Student: The target is a TRAM domain-containing protein from a Dehalococcoidia bacterium: MEAILAAAEPYEIHGTRFFRIAWVTADDPDKVSQGRVAREGMYANPQPGDRVEIRVLLGVIDSVTKVEPAKDV

The starting binder is a nanobody of 122 residues: QVQLQESGGGLVQAGGSLRLSCAVSGSISGIALVGWYRQAPGKQREFVASIYRGGDIYYRDSVKGRFTISRDNAKNTVYLQMNSLKPEDTAVYYCNALHWGGRSLSEVRRYWGQGTQVTVSS

Structure prediction before any mutation:
């Protein structure tokens, strides 16, 4: 799903690295969603406002990739 | 800590135009998006338009083609150009920023301006 990243907090428990993330989607910009993704599934240097593709597999975030801003529709 | 100041509201006849401004100050680097919302008396607040840090723009369907959101990064100001105004556009218009302070996810928050009244007479 396409989203805009609101936040990405790095987190580590017993050597397992992940991000806790928050995002919004265009179809419900009032709703801030939260989840987590393994460090390996996240791109480098996430920033608030990045356009992202969030892949969800069986209710779990599998990957988050940065999408370049569209030049046209 | 983000401060938002709306201006540019007023009374206008149907078919007229207004431009709203939202001046943004404070911790601007943490802002993910700025949006416009409106609320008419007795109704729920509704989304109007948003502009994201990366430049993506979204509109409520009922305002597409009539309203244009834009920004001036040198002035830290977001604009809403409202053309072909209708009486049903009458509302208090609020700007809003989604912001993250950079530490904890609990610091994601929305900041709201005080609102500016737009009244469209028939």
């Amino acid at each position: 799903m396409e989203a805009i990243l609101a936040a990405a907090e790095p987190y580590e428990i017993h050597g397992t690295r992940f991000f806790r993330i928050a995002w919004v989607t265009a179809d419900d910009p009032d709703k801030v969603s939260q989840g987590r993704v393994a460090r390996e599934g996240m791109y480098a240097n996430p920033q608030p406002g990045d356009r992202v593709e969030i892949r969800v597999l069986l209710g779990v975030i599998d990957s988050v990739t940065k999408v370049e801003p569209a030049k046209d529709v | 800590q983000v401060q938002l100041q709306e201006s540019g509201g007023g009374l206008v006849q149907a078919g007229g135009s207004l431009r709203l401004s939202c001046a943004v100050s404070g911790s601007i680097s943490g802002i993910a998006l700025v949006g416009w919302y409106r609320q008419a008396p007795g109704k729920q607040r509704e989304f109007v338009a948003s502009i994201y840090r990366g430049g993506d723009i979204y509109y409520r369907d009922s305002v597409k083609g009539r309203f244009t959101i834009s920004r001036d990064n040198a002035k830290n100001t977001v604009y809403l150009q409202m053309n072909s105004l209708k009486p049903e556009d009458t509302a208090v218009y609020y700007c809003n920023a989604l912001h993250w302070g950079g530490r904890s996810l609990s610091e994601v928050r929305r900041y709201w301006g005080q609102g500016t009244q737009v009244t469209v007479s028939s």

How does it sit?

Tutor: Numbering each chain sequentially, without an antibody scheme, the binder's CDR3 residues L98, W100 and L105 lie against target strands around A6 to E9 and R20 to A22. In CDR2, Y52 meets target I4 and D56 forms a salt bridge with target R51. Binder Y37, R45, F47 and R110 gather around the target's P29 and D30 loop. Every structure and outcome here comes from computation, with nothing measured in an assay.

Student: Which direction does predicted binding move with Y59->G?

Tutor: Upward, so this mutant becomes the running best. Neither the CDR2 tyrosine nor the glycine keeps steady contact with the target, so the contacts don't explain the gain.

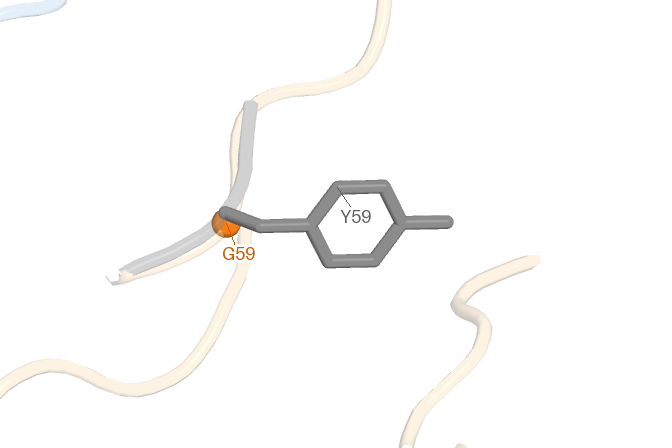
Binder Y59->G has no target residue near enough to draw; close-ups show old side chains gray, new ones orange and target residues blue. These views use one predicted model apiece and draw its polar contacts as dashes; the text follows the consensus of the predictions, so the two can differ.

Student: Would I57->K be expected to strengthen the grip?

Tutor: No, predicted binding stays roughly where it was, and I57 remains. Neither side chain at this CDR2 position engages the target steadily.

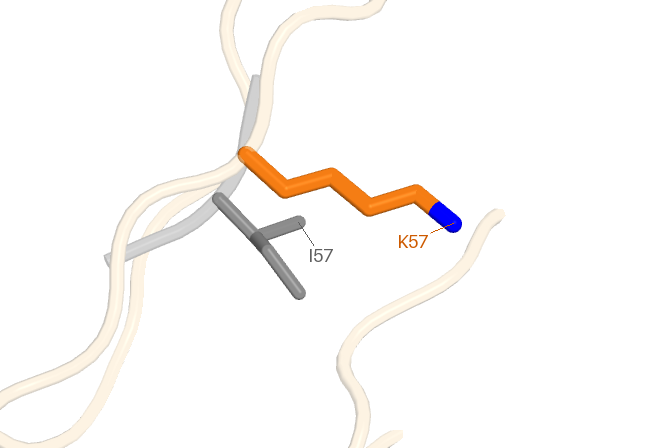
Binder I57->K is shown with no target residue in range.

Student: Is G54->N/R110->K a better predicted binder than the running best?

Tutor: No, it is predicted to be far poorer. In CDR2, G54 only grazes target G49, while CDR3's R110 hydrogen-bonds to the backbone of target P29 and rests against D30. The mutant cannot be placed reliably, and either change could be responsible.

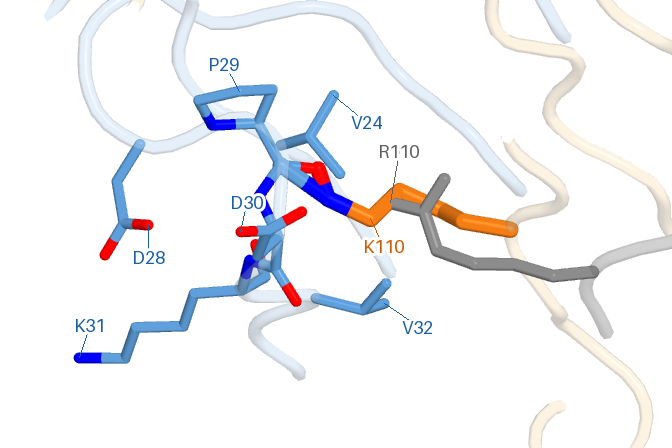
Binder R110->K is shown with target V24 and D28 through V32.

Student: What is the predicted consequence of R110->S?

Tutor: Enhanced binding in the model, and a new running best. Serine keeps the hydrogen bond to target P29's backbone, packs against that proline and adds a hydrogen bond to D30. The pose shifts: binder L33 reaches target I4 and binder Y37 bonds to target A26's backbone, though binder R53 loses its bond to target P48. A small polar side chain may let this loop settle closer.

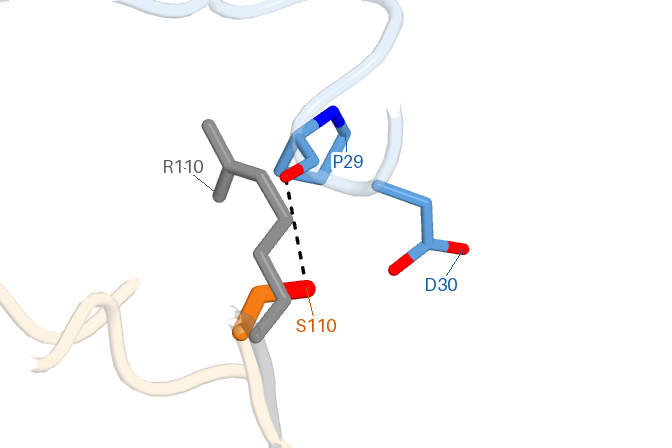
Binder R110->S is shown with target P29 and D30, the old binder laid onto the new pose.

Student: Which way does modelled binding go with S110->H?

Tutor: Downward, so serine stays. Histidine bonds to the backbones of target P29 and D30, but the pose moves, and binder Y37 and F47 give up a hydrogen bond and packing at target A26. The ring's bulk may cost more than its bonds return.

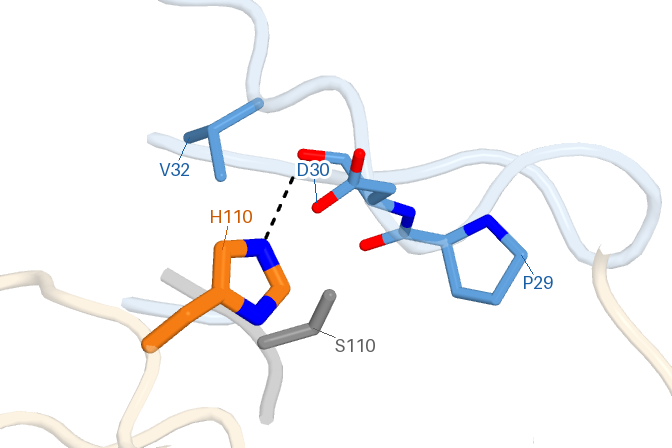
Binder S110->H is shown with target P29, D30 and V32.

Student: Would G59->R/R109->P tighten the predicted grip?

Tutor: No, it greatly weakens the predicted grip, and neither change is kept. Binder G59 only brushes target D72 and V73, as CDR3's R109 does target V32. The mutant has no trustworthy pose. Proline might distort CDR3 or arginine crowd position 59, but the pair can't be separated.

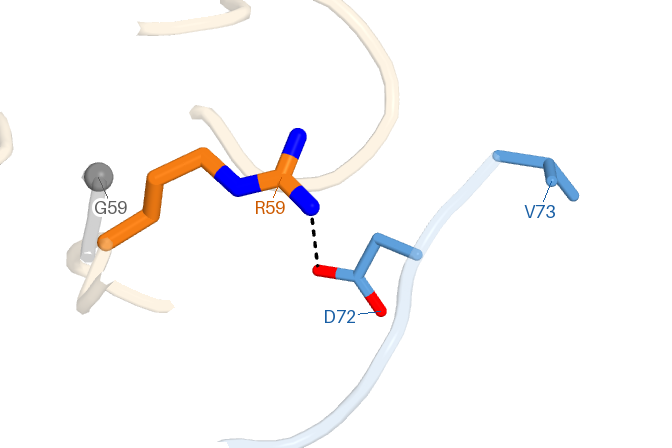
Binder G59->R is shown with target D72 and V73.

Student: Does Y52->W/S110->A outperform the running best?

Tutor: No, it is a far poorer predicted binder. Binder Y52 lies against target I4, G49 and R51, where tryptophan may be too large, and alanine lacks the hydroxyl that binder S110 offers the target loop. With no dependable pose for the mutant, both explanations are guesses.

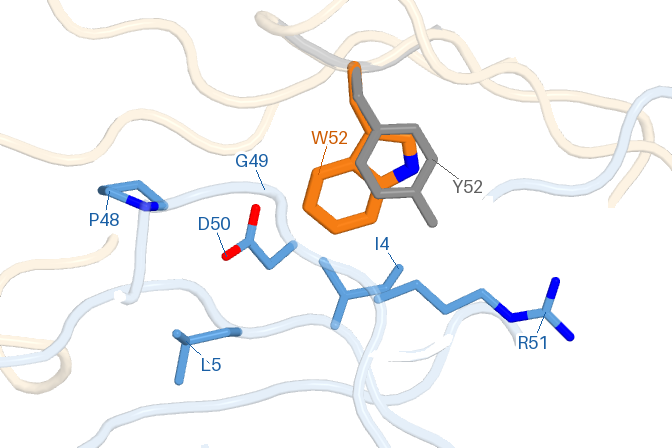
Binder Y52->W is shown with target I4, L5 and P48 through R51, the mutant laid onto the earlier pose.

Student: Summarise what Y58->E/L98->I does.

Tutor: It reduces predicted binding and is dropped. In CDR2, Y58 packs against target R51, whereas glutamate sits near the like charge of target E2. At binder 98, isoleucine keeps target V24 but trades A6 for P29. Repulsion, lost aromatic packing or the altered branching could each contribute.

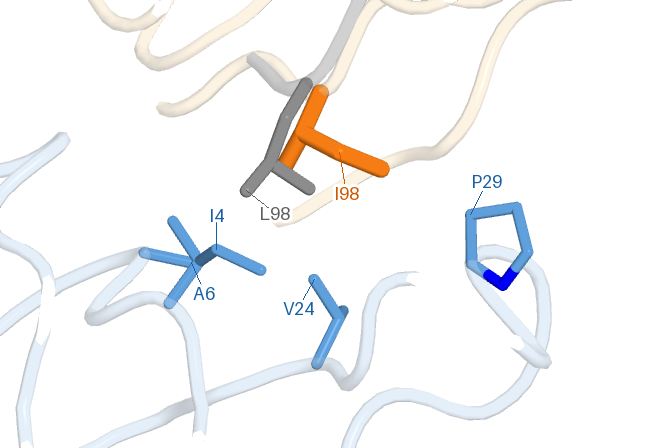
Binder L98->I is shown with target I4, A6, V24 and P29.

Student: Where does computed binding move with Y52->N/S104->T?

Tutor: Sharply upward, making this the running best. Asparagine gives up tyrosine's packing on target I4 and R51, but stays against G49 and hydrogen-bonds to its backbone. In CDR3, T104 just grazes target E9, where serine has no steady contact, and L105 picks up target Q34. A short amide suits the exposed backbone of a glycine, though the two changes arrive together and neither can claim the gain.

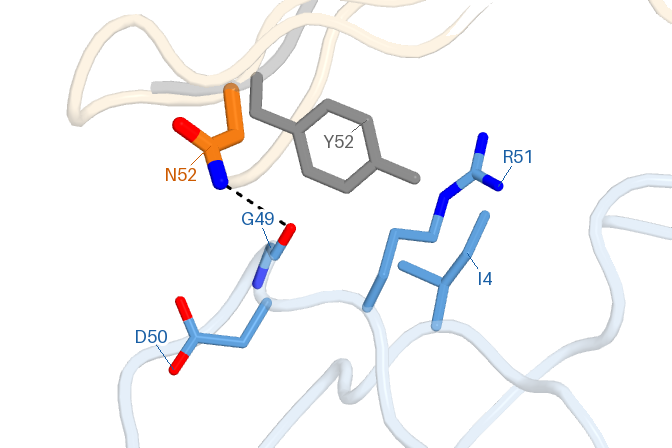
Binder Y52->N is shown with target I4, G49, D50 and R51.

Student: Would R103->L/V108->Y strengthen the modelled grip?

Tutor: No, it is predicted to weaken it greatly, so both CDR3 changes are dropped. Position 103 is marginal with either residue. Tyrosine keeps valine's packing on target A6 and V32 and bonds to P29's backbone, but binder N52 loses its bond to target G49, and binder L98 leaves target A6. The large ring may displace its neighbours, although it isn't tested alone.

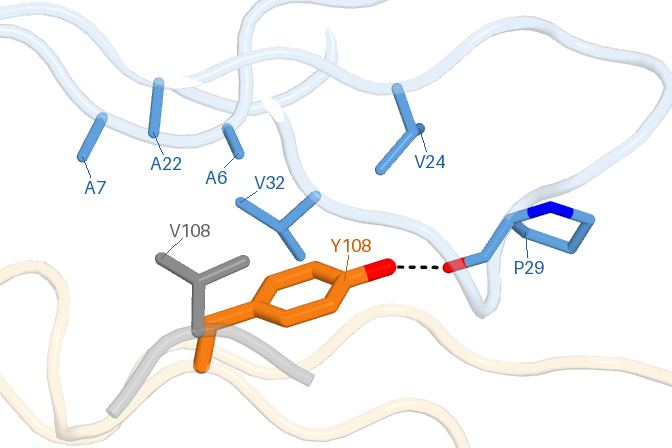
Binder V108->Y is shown with target A6, A7, A22, V24, P29 and V32.

Student: Is R103->G/S110->F predicted to bind better than the running best?

Tutor: No, it is a poorer binder in the model. Binder position 103 skims target E9 either way. Phenylalanine packs against target V24 and P29 but cannot make serine's hydrogen bond to D30, and binder N96, L98 and V108 each lose packing. That fits a preference for something small and polar at 110, though the glycine may contribute.

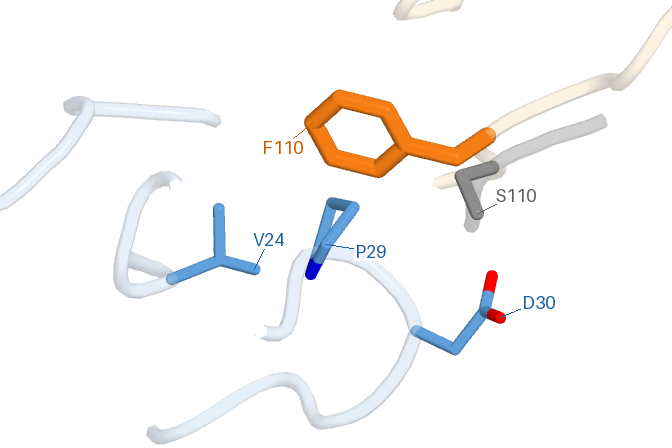
Binder S110->F is shown with target V24, P29 and D30.

Student: What is the consequence of S106->N?

Tutor: Essentially unaltered predicted binding, so S106 stays. This CDR3 serine hardly reaches target Q34, while asparagine hydrogen-bonds to it. Binder Y58 also gains a bond to target R51's backbone, but binder W100 loses target E9. The gains and loss may cancel.

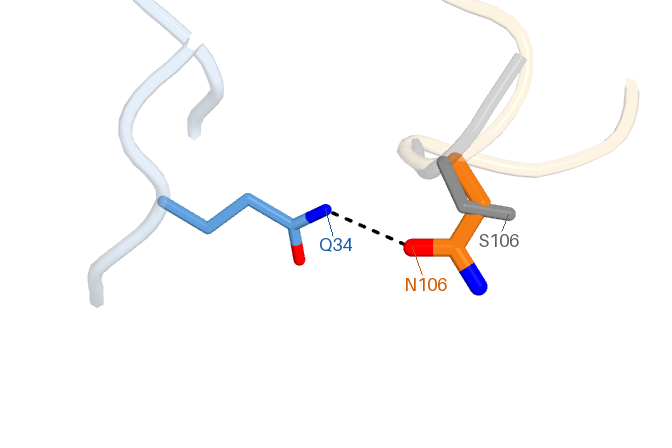
Binder S106->N is shown with target Q34.

Student: Which direction does predicted binding take with I57->K/T104->H?

Tutor: Upward, and both changes join the running best. Binder I57 only skims target P69 and A70, while K57 makes a backbone-to-backbone hydrogen bond with A70 and rests on V73. Binder H104 loses threonine's faint touch on target E9. Meanwhile, binder D56 forms a salt bridge with target K66, and framework K64 and G65 engage target D72. Since I57->K alone is neutral in the earlier design, the gain may depend on the intervening changes or on histidine.

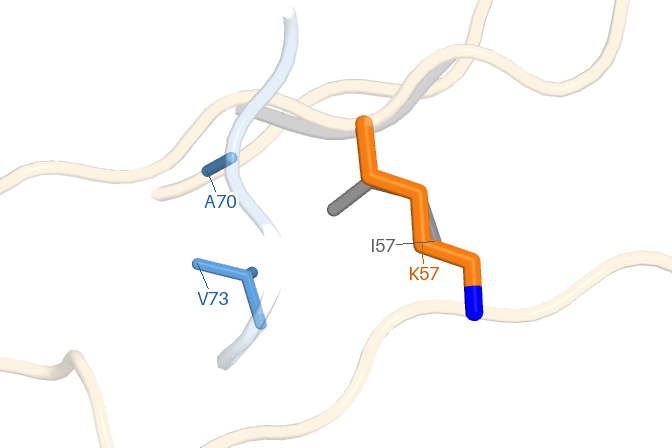
Binder I57->K is shown with target A70 and V73.

Student: Would Y58->W/V108->T be expected to improve the grip?

Tutor: No, the predicted grip weakens, and the running best stands. Tryptophan keeps tyrosine's contacts with target R51 and P69, adding D50 and a bond to V67's backbone, but binder N52 trades its bond to target G49 for one to D50. Threonine keeps target V32 and loses A6, perhaps because a hydroxyl suits that nonpolar patch poorly. Either change could account for the drop.

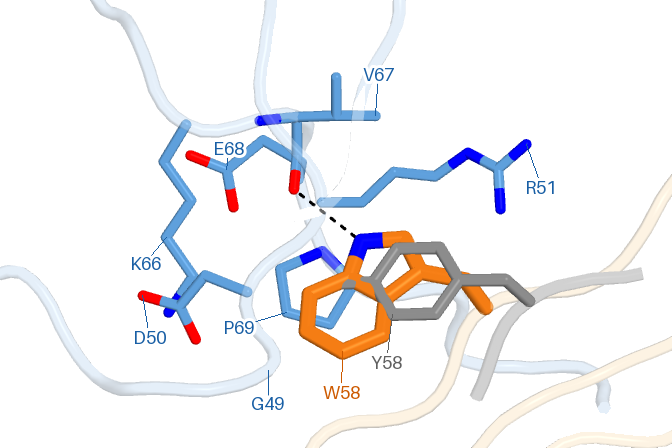
Binder Y58->W is shown with target G49 through R51 and K66 through P69.

Student: Is K57->R a better predicted binder than the running best?

Tutor: No, they are on par, and lysine stays. Arginine keeps the backbone bond with target A70 and the packing on V73, adding a bond to V73's backbone. Both long side chains seem to serve equally well.

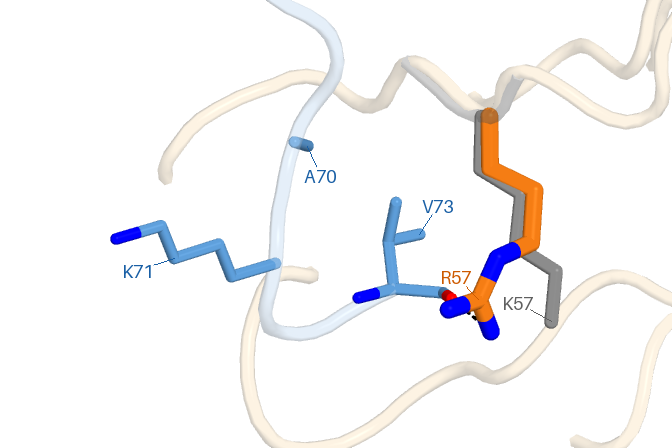
Binder K57->R is shown with target A70, K71 and V73.

Student: Summarise the effect of L98->P.

Tutor: Greatly reduced predicted binding, so leucine stays. It packs against target A6 and V24, whereas proline makes no lasting contact. Binder W100 also loses target A7, and binder N52 its bond to target G49. Proline probably both vacates a hydrophobic patch and disturbs the CDR3 backbone.

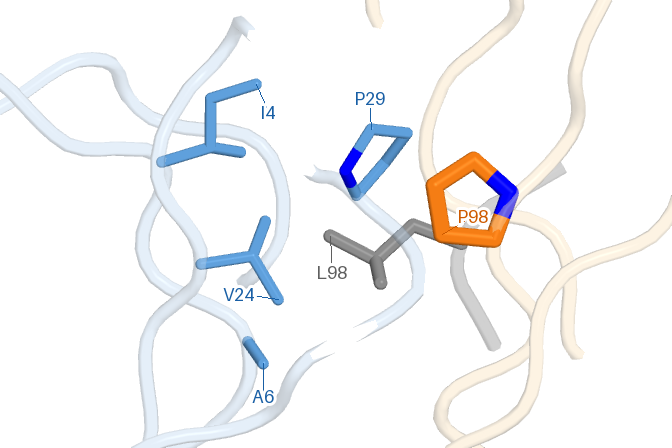
Binder L98->P is shown with target I4, A6, V24 and P29.

Student: Which way does computed binding move with L33->I/R103->L?

Tutor: It stays about flat, and neither change is kept. In CDR1, isoleucine meets target I4 as leucine does, and binder position 103 still only grazes target E9. Binder L98 and W100 gain some packing, perhaps offsetting the loss of binder D56's salt bridge to target K66.

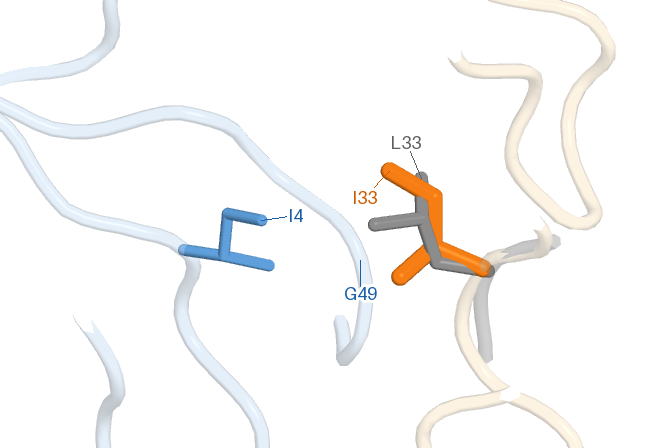
Binder L33->I is shown with target I4 and G49.

Student: Would N52->D strengthen the predicted hold?

Tutor: No, it severely weakens the predicted hold. Aspartate loses asparagine's bond to target G49's backbone and scarcely meets G49 or R51. The pose shifts, breaking binder Y37's bond to target A26 and binder D56's salt bridge to target K66. The likely reason is that a carboxylate cannot donate a hydrogen bond as the amide does, and it brings negative charge near target D50.

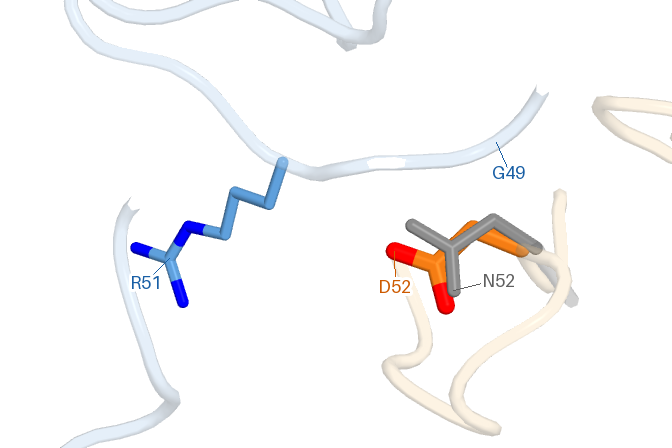
Binder N52->D is shown with target G49 and R51, the old binder laid onto the new pose.

Student: Which design is best overall?

Tutor: The one carrying Y52->N/I57->K/Y59->G/S104->H/R110->S, which has a confidently modelled interface and is predicted to bind far better than the start: QVQLQESGGGLVQAGGSLRLSCAVSGSISGIALVGWYRQAPGKQREFVASINRGGDKYGRDSVKGRFTISRDNAKNTVYLQMNSLKPEDTAVYYCNALHWGGRHLSEVRSYWGQGTQVTVSS

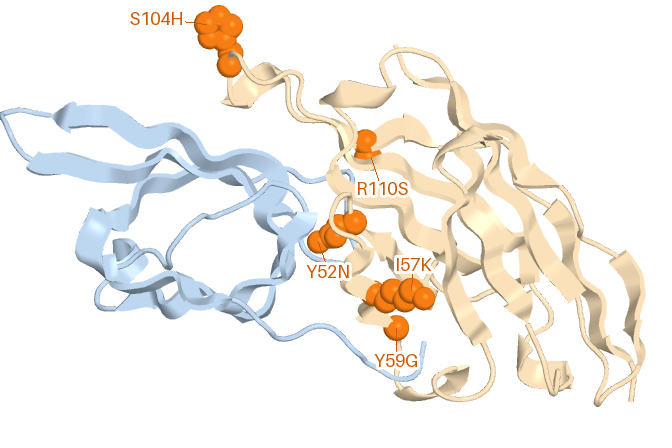
The whole final complex shows the target pale blue, the binder pale orange and side chains that differ from the start as orange spheres.

Student: What does this target want from a binder?

Tutor: The predictions favor hydrophobic CDR3 side chains over its strands: binder L98 on target A6 and V24, binder V108 on target A6 and V32, and the unvaried binder W100 and L105 around target A7. At binder 33, leucine or isoleucine can cover target I4.

Beside that patch, they favor compact polar residues: serine at binder 110 for target P29 and D30, supported by framework Y37, R45 and W112, and asparagine at binder 52 for target G49's backbone. Further along CDR2, they favor lysine or arginine at 57 beside target A70 and V73, tyrosine at 58 against target R51 and P69, and, for unclear reasons, glycine at 59.

They argue against aspartate at binder 52, proline at 98 and bulk at 110, and, less certainly because the changes come in pairs, against tryptophan at 52 or replacing Y58 or V108. An added hydrogen bond is no guarantee of better predicted binding, especially when existing contacts are lost along the way.